# Substitutions in a nanobody designed against a BolA family regulator

The target is a BolA family transcriptional regulator from Pseudomonadota.

Target sequence: MDQSKRLIAIEERLRESLSVELLEIADESHMHKGHPGAASGGSHFALTIAAREFDGITLVERHRLIYSALAEFIPADIHALRITIITTQNSSNRAN

Starting nanobody, numbered sequentially along the chain: EVQLVESGGGLVQAGGSLRLSCVASGIPVEDLVGAWYRQPPGNERDWVATIIDKKINYADSVKGRFTVSRDNAKNTLYLQMNSLEPEDTATYYCWDMRQEIWGQGTLVTVSS

Predicted structure:
């Protein structure tokens, strides 16, 4: 799969599965060459995300929602995923 | 700390069956972004199957012969392997993508 098409497909799947409020995704594959999974054809991505489904659940549960949404891409398209979750404090933007 | 320990490998004749186990510690098995990989002698690790939440996916080469499951009470991930072929000979590894950790591997040898 073409790298730009891969990014688009991942973004579309996340937006289909979650009520996304913020989404940034970057290809980090060049930072992980030589990793055991690099030869399998999958890529390394960094994901920054906020979604309404993340309200009121644990960090582990939030990760579960993300990985479940992307399951069909793992591991053929996504070999590693570095997740940063953005939360809103008291129904407002986090200052820190 | 999170650890994965595989077991259940051994010698089996072609057409036979084996069940591999991956015992997780330090994390509930239902929270794993879990997969099975295998490394045939002299080759790279190949993906076999993934279990993520309620979704299970298989490599084409094992689809219909291998089944992944988990037992939350025993905190264990399983790989049931049926209709084994000599080409299935490999060291099988359990993997968790969230922690980027591997188990130690368990050797499966399928004789013709």
């Amino acid at each position: 799969m073409d790298q730009s098409k891969r990014l688009i497909a991942i973004e579309e799947r996340l937006r289909e599965s979650l009520s996304v409020e913020l989404l940034e995704i970057a290809d980090e594959s060049h930072m992980h060459k030589g990793h055991p999974g690099a030869a399998s054809g999958g890529s390394h991505f960094a994901l920054t995300i906020a979604a309404r489904e993340f309200d009121g659940i644990t960090l582990v549960e939030r990760h579960r929602l993300i990985y479940s949404a992307l399951a069909e891409f793992i591991p053929a398209d996504i070999h590693a995923l570095r997740i940063t979750i953005i939360t809103t404090q008291n129904s407002s933007n986090r200052a820190n | 700390e999170v650890q994965l320990v595989e077991s259940g490998g051994g010698l089996v004749q072609a057409g036979g069956s084996l069940r591999l186990s991956c015992v997780a510690s330090g994390i509930p098995v239902e929270d794993l972004v879990g997969a099975w990989y295998r490394q045939p002698p002299g080759n790279e690790r190949d993906w076999v199957a993934t279990i993520i939440d309620k979704k299970i996916n298989y490599a084409d080469s094992v689809k219909g012969r291998f089944t992944v499951s988990r037992d939350n009470a025993k905190n264990t991930l399983y790989l049931q392997m049926n209709s084994l072929e000599p080409e299935d000979t490999a060291t099988y590894y359990c993997w968790d993508m969230r922690q980027e950790i591997w188990g130690q591997g368990t050797l499966v040898t399928v004789s013709s």

All structures and binding changes described here are computed predictions, not laboratory measurements.

## Candidate 1: K55→R + R98→N

Binder K55 (CDR2) hydrogen-bonds to the backbone of target S68 and rests against A71, while binder R98 (CDR3) contacts target Y67. The candidate is predicted to badly underperform the running best, here the starting design. No reliable pose emerges, so neither substitution can be singled out.

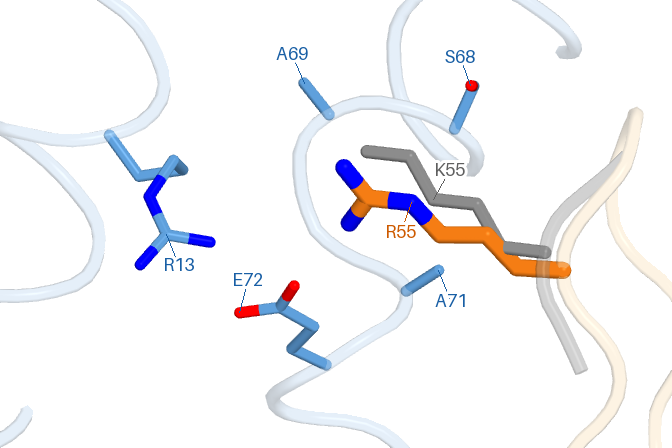
K55→R near target S68, A71 and E72, with the old side chain gray, the new one orange and target residues blue. These views use one predicted model apiece and draw its polar contacts as dashes; the text follows the consensus of the predictions, so the two can differ.

## Candidate 2: D53→V + K55→R

In CDR2, binder D53 lies against target R64, and binder K55 meets target S68 and A71. For this variant, predicted affinity falls relative to the running best. Its placement is uncertain, though valine may be a poor replacement for a polar group beside arginine.

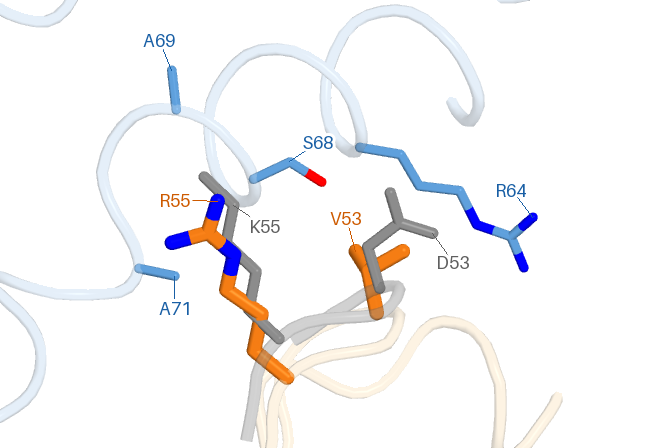
D53→V + K55→R near target R64, S68 and A71.

## Candidate 3: T50→Y + R98→Y

Binder T50 (CDR2) grazes target I74 and P75, and binder R98 leans on target Y67. The modelled result is much poorer binding. Either new ring could crowd the interface, but there is no dependable pose to confirm this.

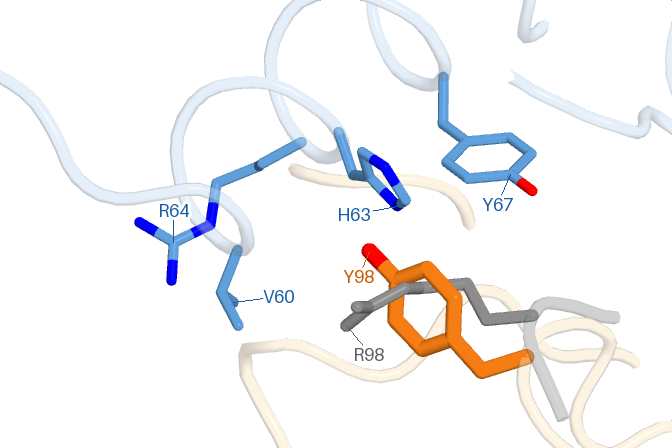
R98→Y near target H63, R64 and Y67, with the variant laid onto the earlier design's pose.

## Candidate 4: K55→H + M97→L

Binder K55 contacts target S68 and A71, while binder M97 (CDR3) nestles among target Y67, I74, H79 and A80. With both substitutions, the target is expected to be held more weakly. The complex is too uncertain to show which is responsible.

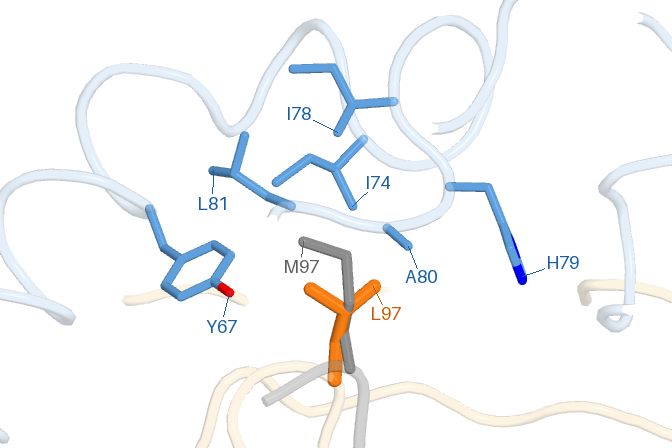
M97→L among target Y67, I74, H79 and A80.

## Candidate 5: G34→A + K55→H

Binder G34 (CDR1) has no consistent target contact, and binder K55 bonds to the target S68 backbone beside A71. This candidate is predicted to outperform the running best, and both substitutions are carried forward.

Binder H55 hydrogen-bonds to target S68 and lies against both S68 and A71, while binder V33 gains contact with target I74. Binder A34 has no steady contact either. The histidine ring may suit these small helical residues, and alanine may stiffen the binder's backbone, but their contributions cannot be separated.

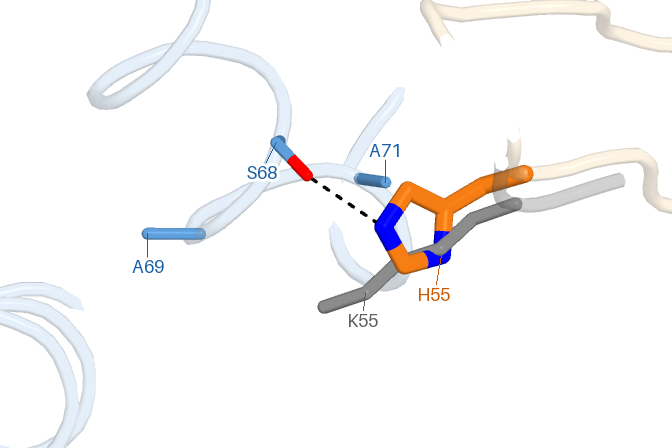
K55→H beside target S68, A69 and A71.

## Candidate 6: T50→Q + M97→H

Binder T50 sits at the edge of target I74 and P75, and binder M97 now touches target I78 as well as Y67, I74, H79 and A80. Computed affinity falls sharply, with no credible pose. Larger or more polar groups may fit poorly against this mostly hydrophobic patch.

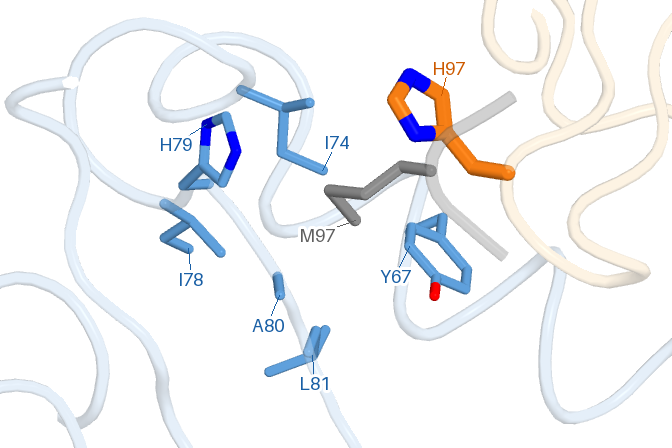
M97→H among target Y67, I74, I78, H79 and A80.

## Candidate 7: T50→L

Binder T50, in marginal contact with target I74 and P75, changes alone. The prediction is poorer binding.

Binder L50 does reach target I74, binder D31 touches target V60, and binder N57 bonds to the target A71 backbone. However, binder V33 loses target I74, and binder H55 loses its hydrogen bond to target S68. Extra bulk here probably displaces useful neighbouring contacts.

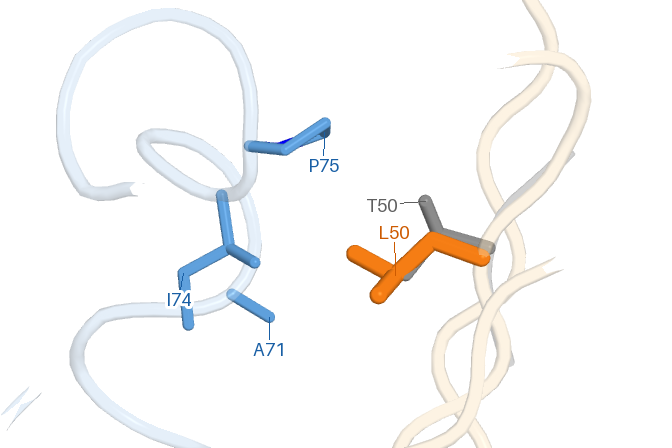
T50→L near target A71, I74 and P75.

## Candidate 8: D31→G

Binder D31 (CDR1) forms a salt bridge with target R64. With glycine here, the modelled hold on the target weakens.

Binder G31 makes no lasting contact, and binder M97 loses target I78, although binder R98 gains target H63. Removing the side chain probably leaves this end of the target helix unsupported and may loosen the binder's loop.

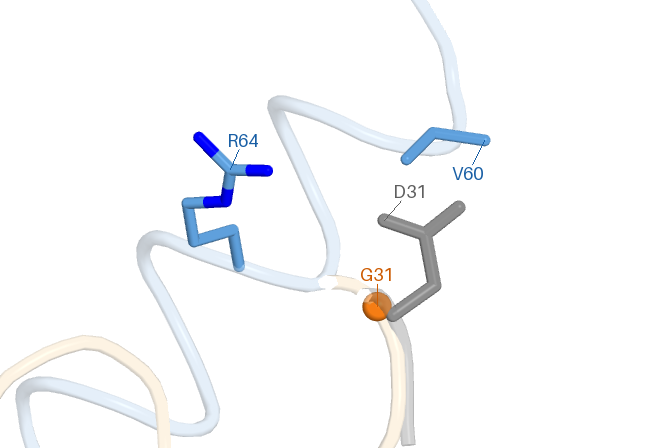
D31→G near target V60 and R64.

## Candidate 9: M97→L

Binder M97 spans target Y67, I74, I78, H79 and A80. The leucine variant is predicted to underperform the running best.

Binder L97 keeps target Y67 and I74 but no longer reaches I78, H79 or A80. Hydrophobicity alone seems insufficient, and methionine's long, unbranched chain probably matters. This substitution could also account for the decline in candidate 4.

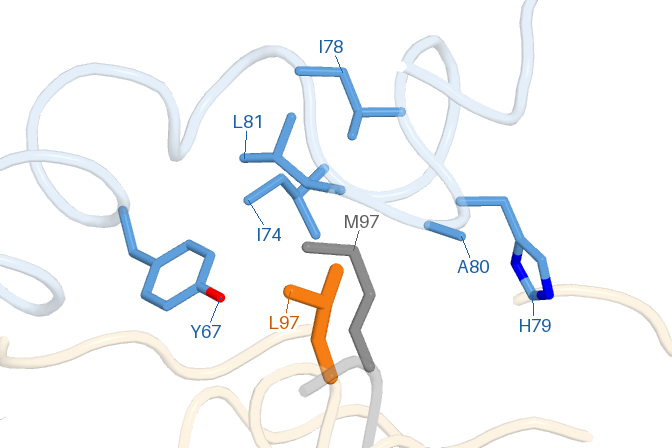
M97→L among target Y67, I74, I78, H79 and A80.

## Candidate 10: D53→N

Binder D53 rests against target R64. For the asparagine variant, predicted affinity stays about level, and the running best is unchanged.

Binder N53 keeps that contact and hydrogen-bonds to the target R64 backbone and to S68, but binder H55 loses its own bond to target S68. The gains and loss may cancel, and a negative charge appears dispensable at this stage.

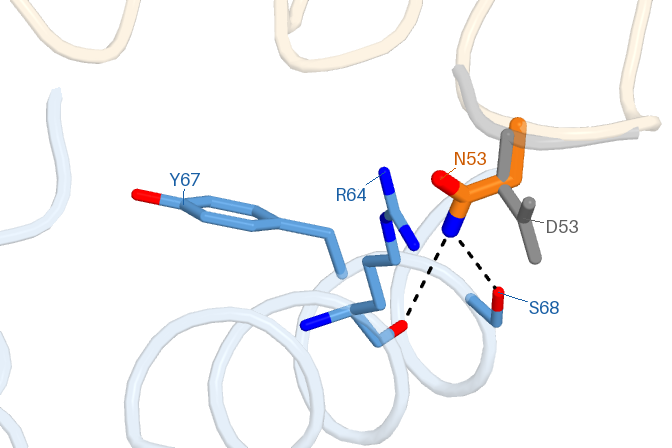
D53→N beside target R64, Y67 and S68.

## Candidate 11: I52→F

Binder I52 (CDR2) fits against target Y67, A71 and I74. The computed outcome is far poorer binding, without a trustworthy pose. A rigid aromatic ring is probably too large for the space that isoleucine fills.

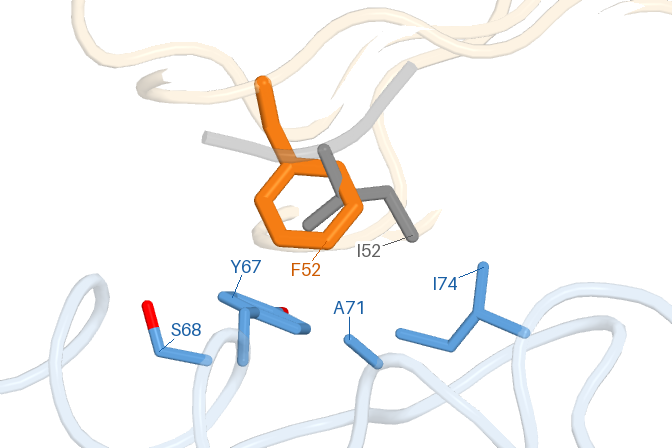
I52→F near target Y67, A71 and I74.

## Candidate 12: D53→T + E100→W

Binder D53 contacts target R64, and binder E100 (CDR3) brushes target H35 and A80. Should this pair be adopted, the target is expected to be held much more weakly. The binder cannot be placed with confidence, so threonine's branching and tryptophan's bulk both remain possible causes.

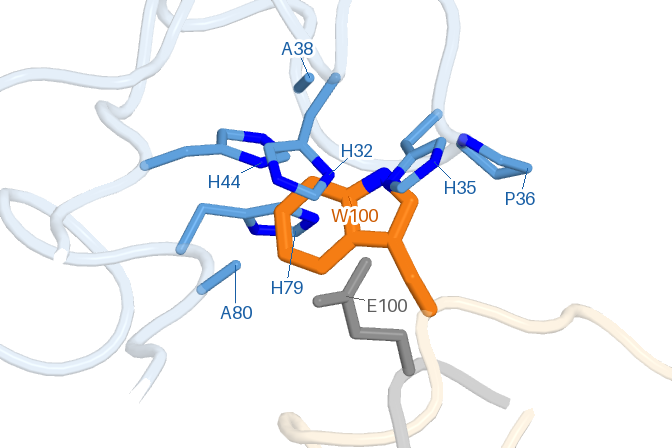
E100→W near target H35, H44, H79 and A80, with the variant laid onto the earlier design's pose.

## Candidate 13: D31→Q

Binder D31 is salt-bridged to target R64. The glutamine variant is predicted to outperform the running best and replaces it.

Binder Q31 lies against target V60, and binder D53 takes over the salt bridge with target R64. Since glycine also removes the charge yet fares worse, the benefit probably requires a side chain long enough to cover target V60.

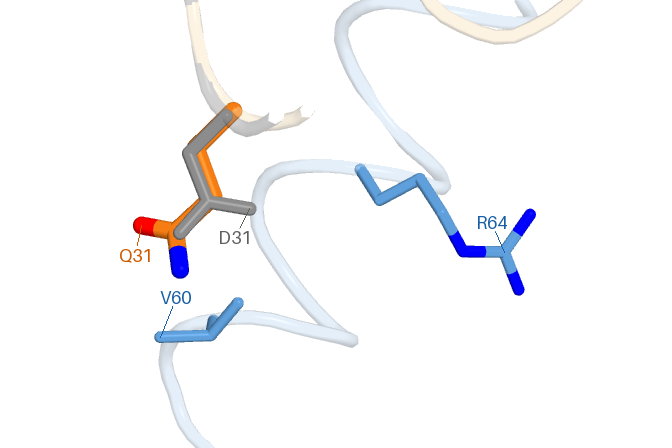
D31→Q beside target V60 and R64.

## Candidate 14: I52→F + E100→F

Binder I52 contacts target Y67, A71 and I74, while binder E100 only skims target H44 and A80. Modelled affinity drops steeply, and no convincing pose forms. I52→F does comparable damage alone, so little can be inferred about E100→F.

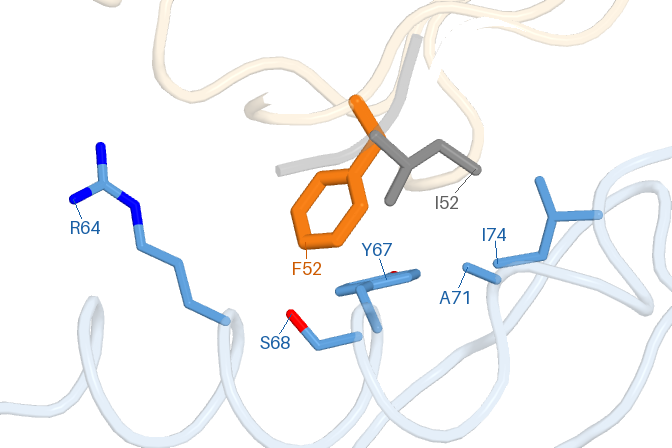
I52→F near target Y67, A71 and I74.

## Candidate 15: W95→H + R98→I

In CDR3, binder W95 covers target P75 and H79, and binder R98 contacts target Y67. The prediction is much poorer binding.

The pose shifts, leaving binder H95 without steady contact and binder I98 against target V60, H63, R64 and Y67. Binder H55 reaches target E72, and binder N57 touches target P75 and bonds to the I74 backbone. Meanwhile, binder Q31, V33 and D53 lose their packing with target V60, I74 and R64, respectively. The new contacts apparently fail to repay these losses, whichever substitution drives the shift.

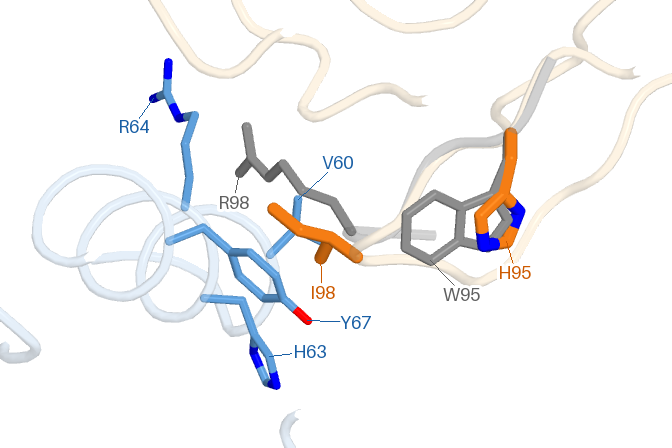
W95→H + R98→I with target V60, H63, R64 and Y67, the old binder laid onto the new pose.

## Candidate 16: N57→K + E100→Q

Binder N57 (CDR2) makes slight contact with target A71, as binder E100 does with target H44 and A80. With this pair, the target is expected to be held more tightly, and both substitutions are kept.

Binder K57 hydrogen-bonds to the backbone of target A71, E72 and I74, and binder Q100 to that of target H79. Lysine plausibly caps exposed carbonyls at the helix end, while glutamine can donate a hydrogen bond where glutamate cannot. Neither substitution is tested alone.

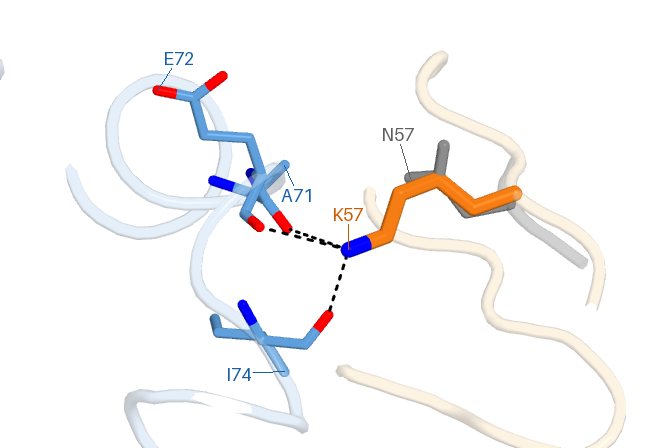
N57→K beside target A71, E72 and I74.

## The best design and the target's preferences

Candidate 16 is the best overall, carrying D31→Q + G34→A + K55→H + N57→K + E100→Q. Its interface is confidently modelled, and its predicted binding is far better than the starting design's.

Final sequence: EVQLVESGGGLVQAGGSLRLSCVASGIPVEQLVAAWYRQPPGNERDWVATIIDKHIKYADSVKGRFTVSRDNAKNTLYLQMNSLEPEDTATYYCWDMRQQIWGQGTLVTVSS

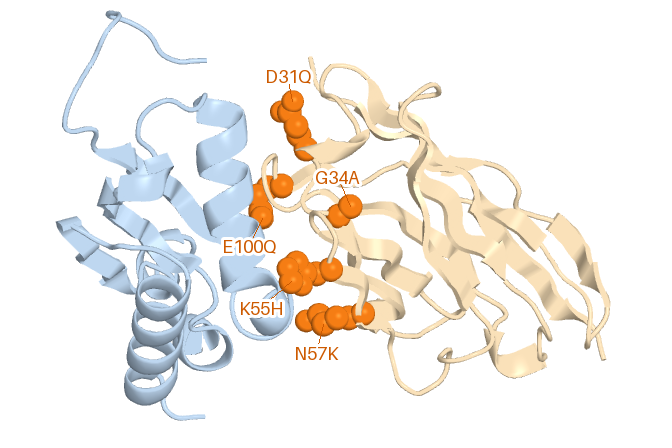
The final complex, with the target pale blue, the binder pale orange and side chains that differ from the start as orange spheres.

The predictions favor a closely fitted hydrophobic core over target Y67, A71 and the I74–A80 stretch. Binder I52 supplies a compact aliphatic group and M97 a long, flexible one, supported by V33 and by the rings of framework W47 and CDR3 W95 on target P75.

Around this core, they favor polar binder side chains: glutamine at 31 over target V60, aspartate at 53 beside target R64, and histidine at 55 on target S68. Lysine at binder position 57 and glutamine at 100 reach the target backbone. The evidence for binder positions 34, 55, 57 and 100 comes only from paired substitutions.

The predictions disfavor added bulk at binder positions 50 and 52, leucine at 97 and glycine at 31. Replacing binder R98 or W95, or placing arginine at 55, a β-branched residue at 53 or an aromatic at 100, also fares poorly, though always alongside another substitution.